The target was a NUDIX hydrolase from Streptomycetaceae.

Target sequence: MANDTRTPARDACVVVARDDHGLVALLSAWFPLHEGEYLFLPGGRQEDGETLEDCARRELREEAGITAEHWRPLGSFAITLATTARVHLYEARGLAIGPQQLAVGEEGFKLMWWPMAGALAAAMDGRFLLQGGPLALFLAERMGVDR

Starting binder sequence: MSKKKKVKLIYEESEVNGVYIVRAGVSIDGEYHPFPKEQNVKPKEDEKPTEEQKNDPEFALKLAKELGLPELVKKIEEAMK

This is the structural model for those sequences.
Amino acid sequence: MANDTRTPARDACVVVARDDHGLVALLSAWFPLHEGEYLFLPGGRQEDGETLEDCARRELREEAGITAEHWRPLGSFAITLATTARVHLYEARGLAIGPQQLAVGEEGFKLMWWPMAGALAAAMDGRFLLQGGPLALFLAERMGVDR
Amino acid sequence: MSKKKKVKLIYEESEVNGVYIVRAGVSIDGEYHPFPKEQNVKPKEDEKPTEEQKNDPEFALKLAKELGLPELVKKIEEAMK
């Protein structure tokens, strides 16, 4: 049985950006296909010529308008059993704030800042659309603040 | 008689790189506990605390309850004893 691998799935990144006051950056938007308003973390697919950390930095800057001085990996996981693509989870700290650089179709992305405890509660309550967000949040909380 | 902890409401507005920022939360004996917020949303005039309200622990408690922050509510209540 032949496999169709002409367009391999790209790896993805997800970013937990935490400020010095205990808030995490969250995005919210309406998703017509899922008939609801959902939370998610900054992130996206790796592009040609960038490292995974470069991807994470670019997505955070574009979707949230944030740059960060300190980065640590939180983990890497398969996205599905049917592909080799992985999601790579990062924590970002030492934040600098600027304007969002949203692409066409992202105009409804709202940037919010929530306490970590509130973000974790929302994750447990099923308010996140994608599973990488909750996983990254729980891993960041379990690993604590960067020593 | 034991001394109550100082509770103050923090509210500061700024604009950085074209981004409207509100730093809001509660200070308890100098320890800052931020509120959740949506970036680039200017509060309505009646949502901005007065100087009297900033120094009123009951007002800080009211806001924490309205925002659904039970752990902060507990801390403010303990500070007010």

All structures and effects on binding described here were computed rather than measured, and may be mistaken.

## Variant 1

Glu38→Ile/Gln39→Lys/Glu71→Tyr was predicted to impair binding, and no reliable complex emerged. In the binder's fourth strand, Glu38 had rested against target Met112, while Gln39 paired its backbone with target Leu111 and hydrogen-bonded to target Trp113. Helical Glu71 had only grazed target Ala117. Lysine cannot accept a hydrogen bond as glutamine's amide can, a possible cost, but the changes were not tested separately.

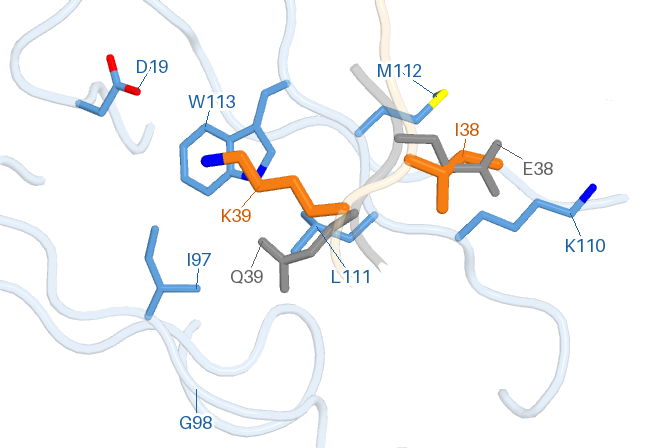
Gln39→Lys and Glu38→Ile near target Lys110 to Trp113, with old side chains in gray, new ones in orange and target residues in blue. Each close-up shows one of several predicted models, with close polar atoms joined by dashes; some don't hold up in repeat predictions, and the text doesn't count them.

## Variant 2

Ile21→Lys/Lys37→Glu underperformed the parent sequence in silico and could not be placed with confidence. Ile21, in the second strand, had packed against target Ile97, and Lys37 had lain against target Trp113 while pairing with its backbone. A charge beside the nonpolar isoleucine, or the charge reversal at position 37, may have been responsible.

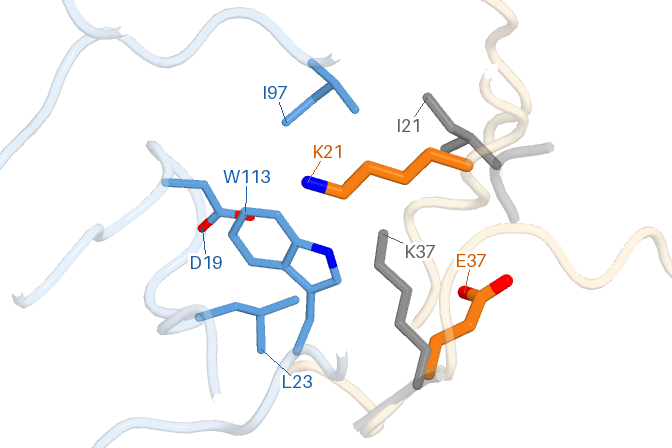
Lys37→Glu and Ile21→Lys with target Asp19, Leu23, Ile97 and Trp113.

## Variant 3

Lys37→Thr left computed binding essentially unchanged and was not retained. The shorter threonine gave up the packing against target Trp113 but kept the backbone hydrogen bond to it, suggesting that strand pairing mattered more here than the lysine side chain.

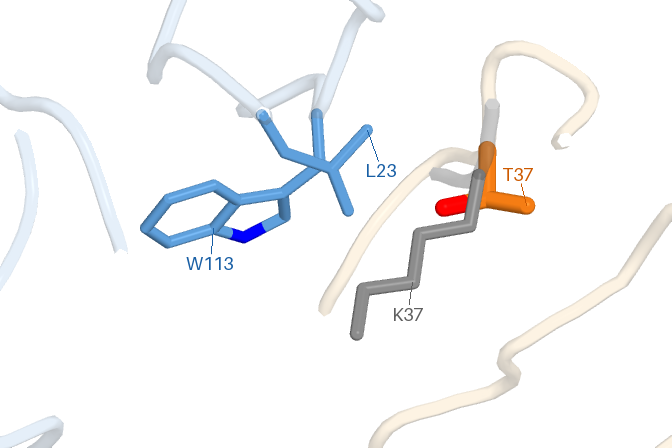
Lys37→Thr beside target Leu23 and Trp113.

## Variant 4

With Val19→Ala/Lys37→Thr/Leu67→Tyr, computed binding went up sharply, and this variant became the parent sequence. Val19, in the second strand, had packed against target Ile97, Gly98 and Pro99; alanine merely brushed Ile97. Thr37 kept the backbone bond to target Trp113. In the second helix, Leu67 had made no consistent contact, whereas tyrosine just reached target Trp114 and Arg127. Binder Pro70 also settled against target Ala121.

Since Lys37→Thr alone had been neutral, the gain probably involved one or both of the other changes, perhaps by letting the binder's helices sit closer to the target.

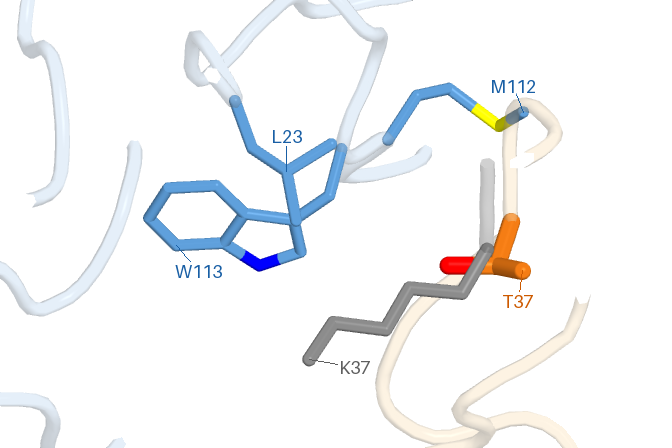
Lys37→Thr, one of this variant's changes, with target Leu23, Met112 and Trp113.

## Variant 5

Asn17→Arg/Phe35→Leu/Pro36→Thr was far less likely to bind, by the model, which found no dependable arrangement for it. All were loop residues: Asn17 had hydrogen-bonded to the backbone of target Ile97, Phe35 had skimmed target Trp113 and Pro115, and Pro36 had packed against target Trp114 and Pro115. Losing either the asparagine's bond or the proline's rigid, nonpolar ring could have contributed.

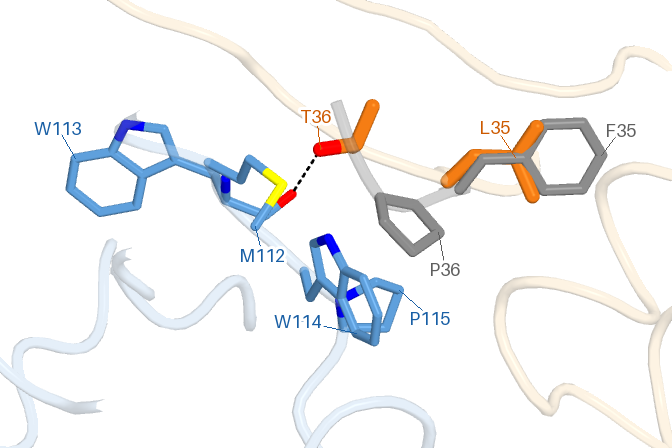
Pro36→Thr and Phe35→Leu next to target Met112 to Pro115.

## Variant 6

Thr37→Leu scored far below the parent sequence, with no trustworthy binding geometry. Thr37 had paired its backbone with target Trp113, a bond that leucine could in principle also make, as lysine had. The contacts did not explain the loss.

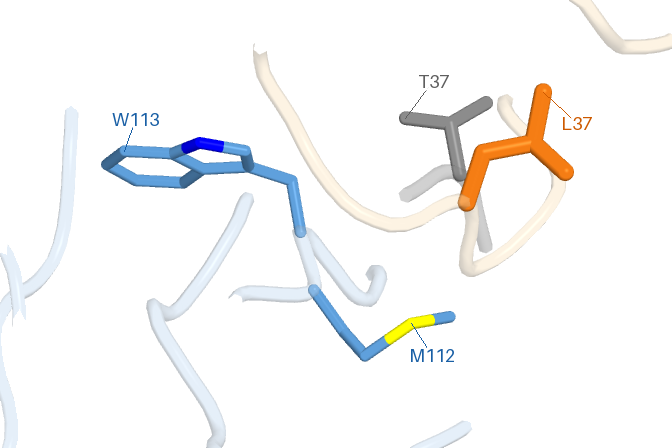
Thr37→Leu, laid onto the parent sequence's pose, near target Met112 and Trp113.

## Variant 7

Asn17→Asp lowered computed binding. The loop's hydrogen bond to the backbone of target Ile97 gave way to a marginal contact. Aspartate is nearly the same shape as asparagine but lacks its amide NH₂, so the site probably favored a hydrogen-bond donor, or disfavored a negative charge.

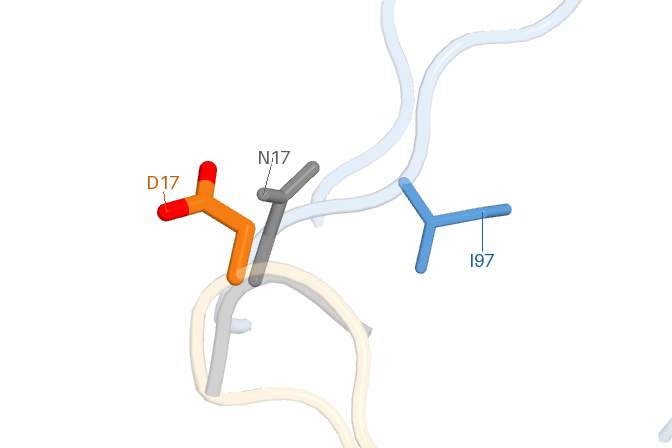
Asn17→Asp beside target Ile97.

## Variant 8

Phe35→Asn/Pro36→Val/Glu71→Phe was predicted to impair binding severely. Asn35 remained at the fringe of target Trp113 and Pro115, while Val36 packed against target Met112 and Trp114, losing the proline's contact with Pro115. Phe71 pressed more closely on target Ala117 than glutamate had.

Elsewhere in the binder, Asn40 gained a hydrogen bond to target Gln100, Tyr67 a backbone hydrogen bond to target Arg127, and Leu69 packing against target Trp114. These additions did not rescue the variant, possibly because the loop depended on proline for its shape.

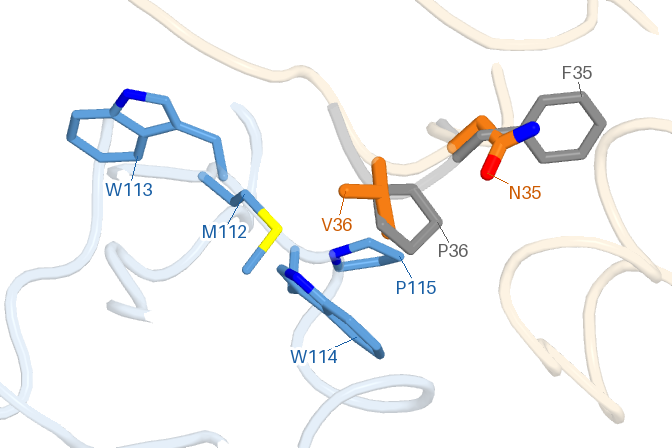
Pro36→Val and Phe35→Asn with target Met112 to Pro115.

## Variant 9

Asn40→His/Leu69→Met/Glu71→Asp fell well short of the parent sequence in silico, and its position on the target was uncertain. The original residues had been peripheral: loop residue Asn40 near target Gln100, loop residue Leu69 near target Pro115 and Gly118, and Glu71 near target Ala117. Such light contacts offered no clear reason for so large a drop.

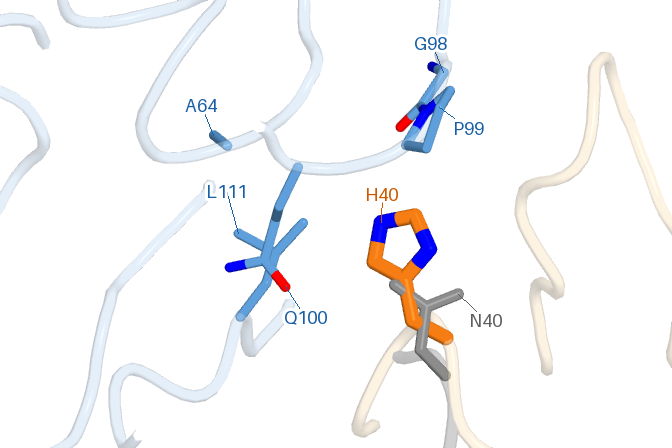
Asn40→His among target Ala64, Gly98, Pro99, Gln100 and Leu111.

## Variant 10

For Phe35→Val/Pro36→Val/Glu38→Leu, computed binding went down steeply, and no convincing complex formed. Phe35 had made only glancing contact, but Pro36 had packed against target Trp114 and Pro115, and Glu38 against target Lys110 and Met112. Besides removing the proline again, the variant discarded a negative charge that may have complemented the target lysine.

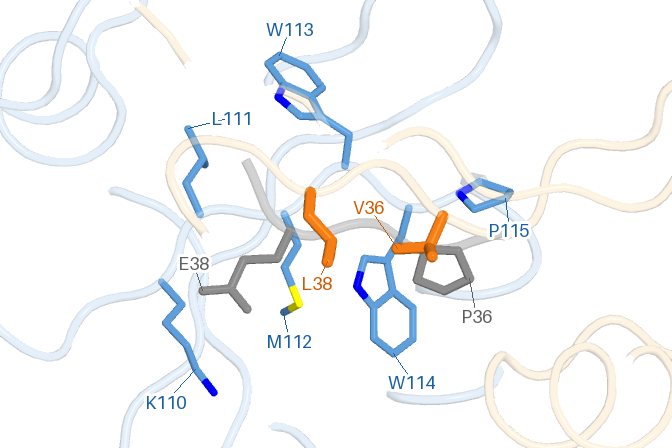
Pro36→Val and Glu38→Leu along target Lys110 to Pro115.

## Variant 11

Thr37→Tyr/Glu38→Phe made binding much less likely, by the model, and left the binder without a well-defined placement. Aromatic rings replaced both the threonine that paired with target Trp113 and the glutamate that lay against target Lys110 and Met112. Crowding or the lost charge could have disturbed the paired strands.

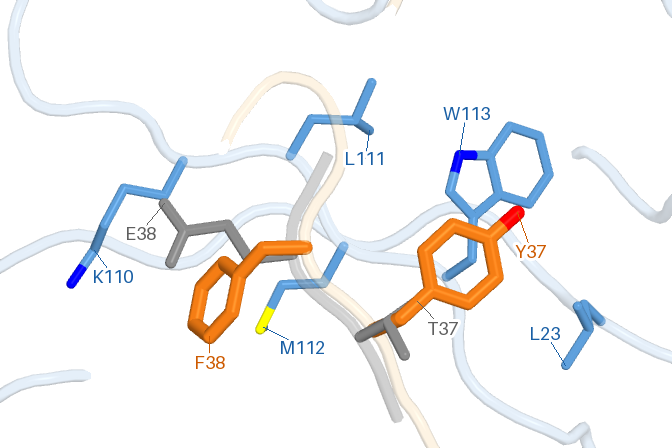
Thr37→Tyr and Glu38→Phe with target Leu23 and Lys110 to Trp113.

## Variant 12

Pro36→Asn/Thr37→Trp underperformed by a wide margin in silico. Trp37 preserved the backbone bond to target Trp113 and added packing against it. Asn36, however, touched target Trp114 without reaching Pro115, and binder Pro70 left target Ala121. With strand pairing intact, the missing proline was the likelier cause, although neither change was isolated.

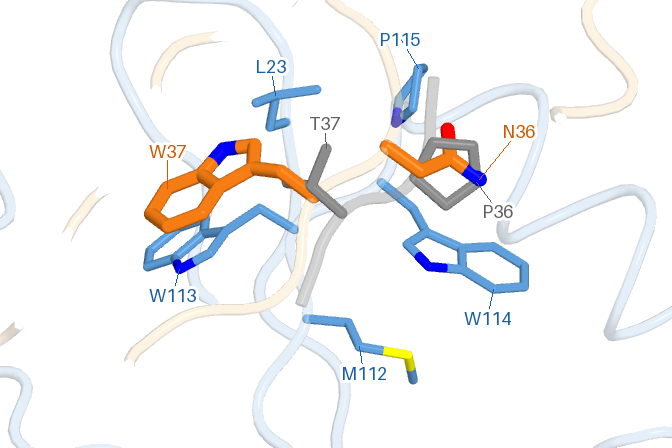
Thr37→Trp and Pro36→Asn near target Leu23 and Met112 to Pro115.

## Variant 13

Thr37→Tyr scored about level with the parent sequence and was not carried forward. Tyrosine kept the backbone bond and packed against target Leu23 and Trp113. Binder Tyr32 and Pro34 gained contact with target His21, while binder Pro70 lost target Ala121.

Position 37 could therefore hold a large ring, so bulk alone did not account for the leucine result. The comparison also implicated Glu38→Phe in the drop in variant 11, at least alongside Tyr37.

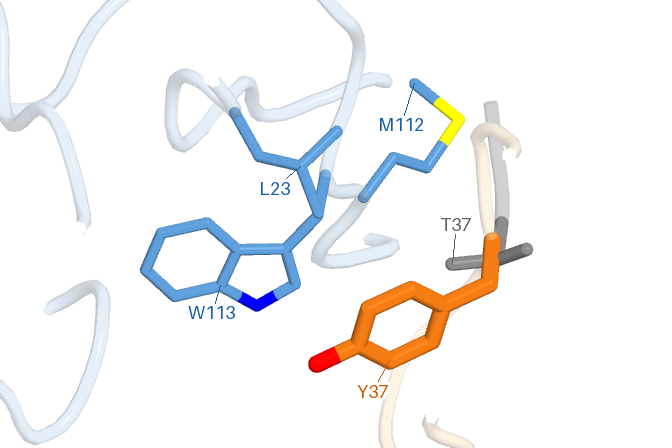
Thr37→Tyr beside target Leu23, Met112 and Trp113.

## Variant 14

Ile10→Thr/Glu66→Lys was predicted to improve binding, and both changes entered the parent sequence. Neither position, in the first strand and second helix respectively, contacted the target consistently before or after. In the binder's second strand, however, Ile21 gained packing against target Ile97, and Arg23 against target Leu23 and Trp113. The effect was presumably indirect, through the binder's shape or charge, and could not be assigned to either change.

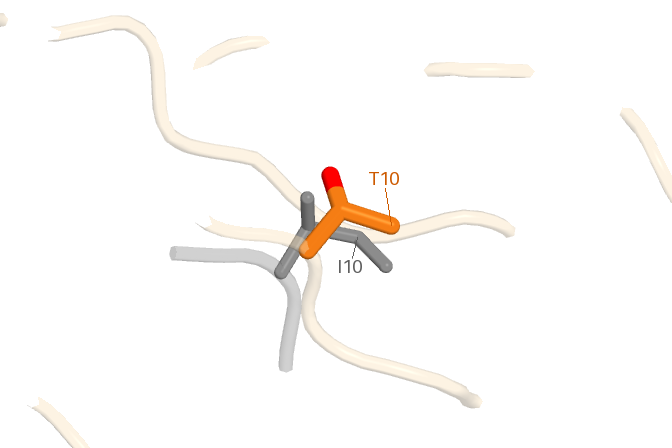
Ile10→Thr, with no target residue close enough to be drawn.

## Variant 15

Pro36→Phe sent computed binding far down, and the model could no longer dock the binder reliably. This variant isolated the position that packed against target Trp114 and Pro115. Phenylalanine is also nonpolar, so hydrophobicity was evidently not enough. Proline's compact ring and constrained backbone probably mattered, consistent with the poor showing of variants carrying threonine, valine or asparagine here.

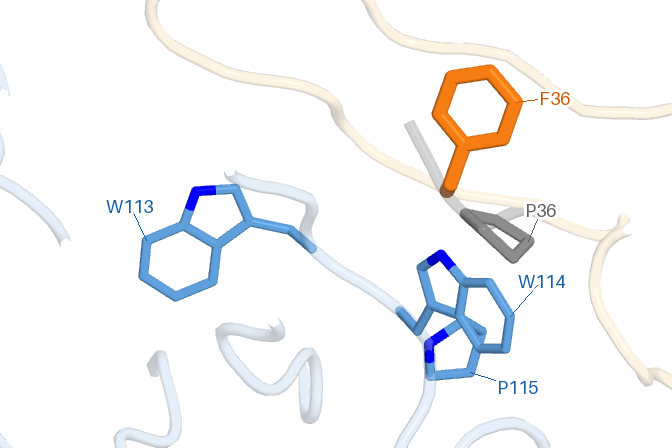
Pro36→Phe next to target Trp113, Trp114 and Pro115.

## Variant 16

Ile21→Val/Tyr67→Glu scored below the parent sequence. Valine still packed against target Ile97, but glutamate lost the tyrosine's light contacts with target Trp114 and Arg127, and binder Pro70 withdrew from target Ala121. This suggested that the aromatic ring helped seat the helices, though the smaller side chain at position 21 may also have contributed.

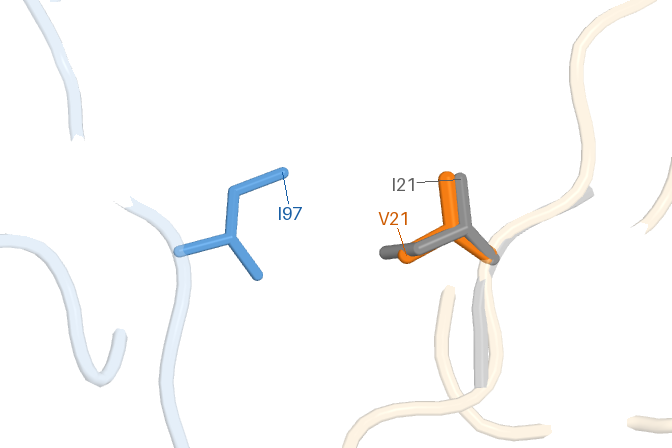
Ile21→Val beside target Ile97.

## Variant 17

Phe35→Val outperformed the parent sequence in silico and replaced it. Like phenylalanine, valine only brushed target Trp113 and Pro115. Binder Tyr67 now packed against target Trp114, while binder Glu38 lost its packing against target Met112. A smaller nonpolar residue in this loop may have let the tyrosine move in. The same change had appeared in variant 10, whose loss thus more probably arose at positions 36 and 38.

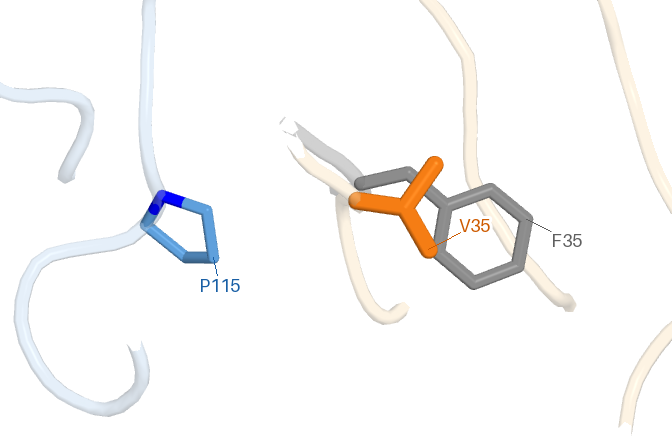
Phe35→Val near target Pro115.

## Variant 18

Leu9→Ile made no appreciable difference to predicted binding and was not kept. This first-strand position had no consistent target contact with either isomer. Binder Tyr67 lost its packing against target Trp114, suggesting that this contact was not decisive by itself.

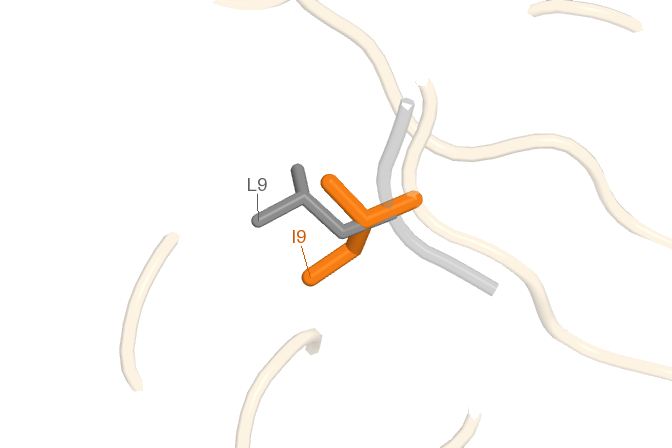
Leu9→Ile, with no target residue near enough to be shown.

## Variant 19

Pro36→Phe/Thr37→Asp was predicted to impair binding greatly, and no credible complex was obtained. The original residues had provided the packing against target Trp114 and Pro115 and the backbone bond to target Trp113. Aspartate is generally a poor strand former, but Pro36→Phe alone had already caused a large loss, so its contribution remained unknown.

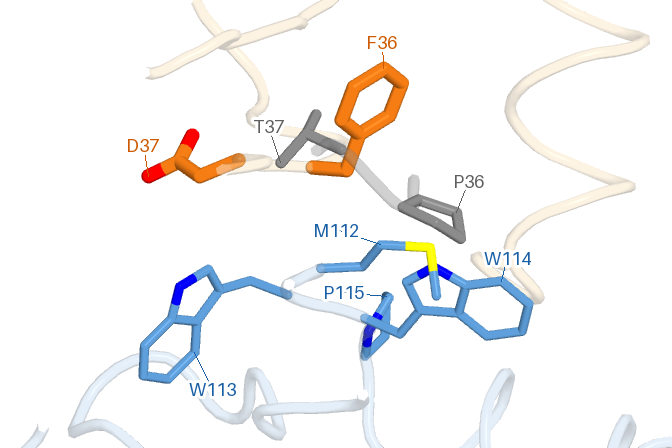
Thr37→Asp and Pro36→Phe with target Met112 to Pro115.

## Final design and target preferences

The best design was variant 17, carrying Ile10→Thr/Val19→Ala/Phe35→Val/Lys37→Thr/Glu66→Lys/Leu67→Tyr. Its computed binding was far above that of the starting binder, and its interface was modelled with confidence.

Final binder sequence: MSKKKKVKLTYEESEVNGAYIVRAGVSIDGEYHPVPTEQNVKPKEDEKPTEEQKNDPEFALKLAKKYGLPELVKKIEEAMK

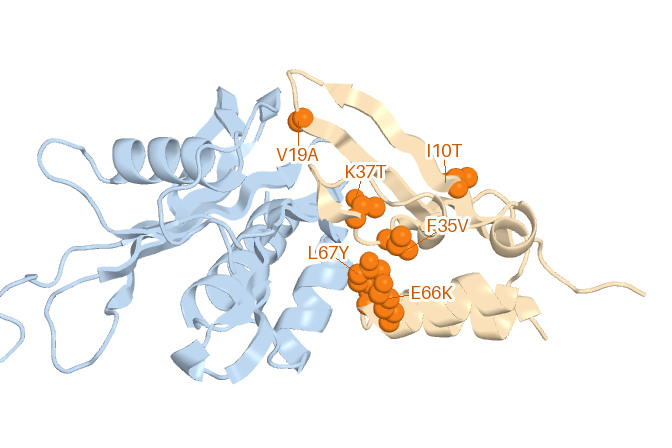
The whole final complex, with the target in pale blue, the binder in pale orange and side chains that differ from the start as orange spheres.

The predictions favored a binder strand paired with the target's Leu111 to Trp113 segment, through the backbones of binder positions 39 and 37. Gln39 also hydrogen-bonded to target Trp113, and Glu38 lay against target Lys110; every variant with a hydrophobic residue at 38 did worse, though each carried other changes. Position 37 accepted lysine, threonine or tyrosine, but not leucine. In the preceding loop, the model favored proline at 36, against target Trp114 and Pro115, and valine over phenylalanine at 35.

Around this core, target Ile97 was met by an amide at binder position 17 and nonpolar isoleucine at 21. Binder Arg23 and Pro34 covered target Leu23, with Arg23 also reaching Trp113, and binder Asn40 hydrogen-bonded to target Gln100. From the helices, aromatic Tyr67 packed against target Trp114 and made a backbone hydrogen bond to Arg127, while Pro70 rested on target Ala121. Ala19, Tyr67, Thr10 and Lys66 were favored only as parts of combined changes.

The predictions argued most clearly against replacing Pro36, placing leucine at 37 or placing aspartate at 17. Extra contacts did not by themselves raise computed binding; the designs that improved kept the proline and the strand pairing while changing residues around them.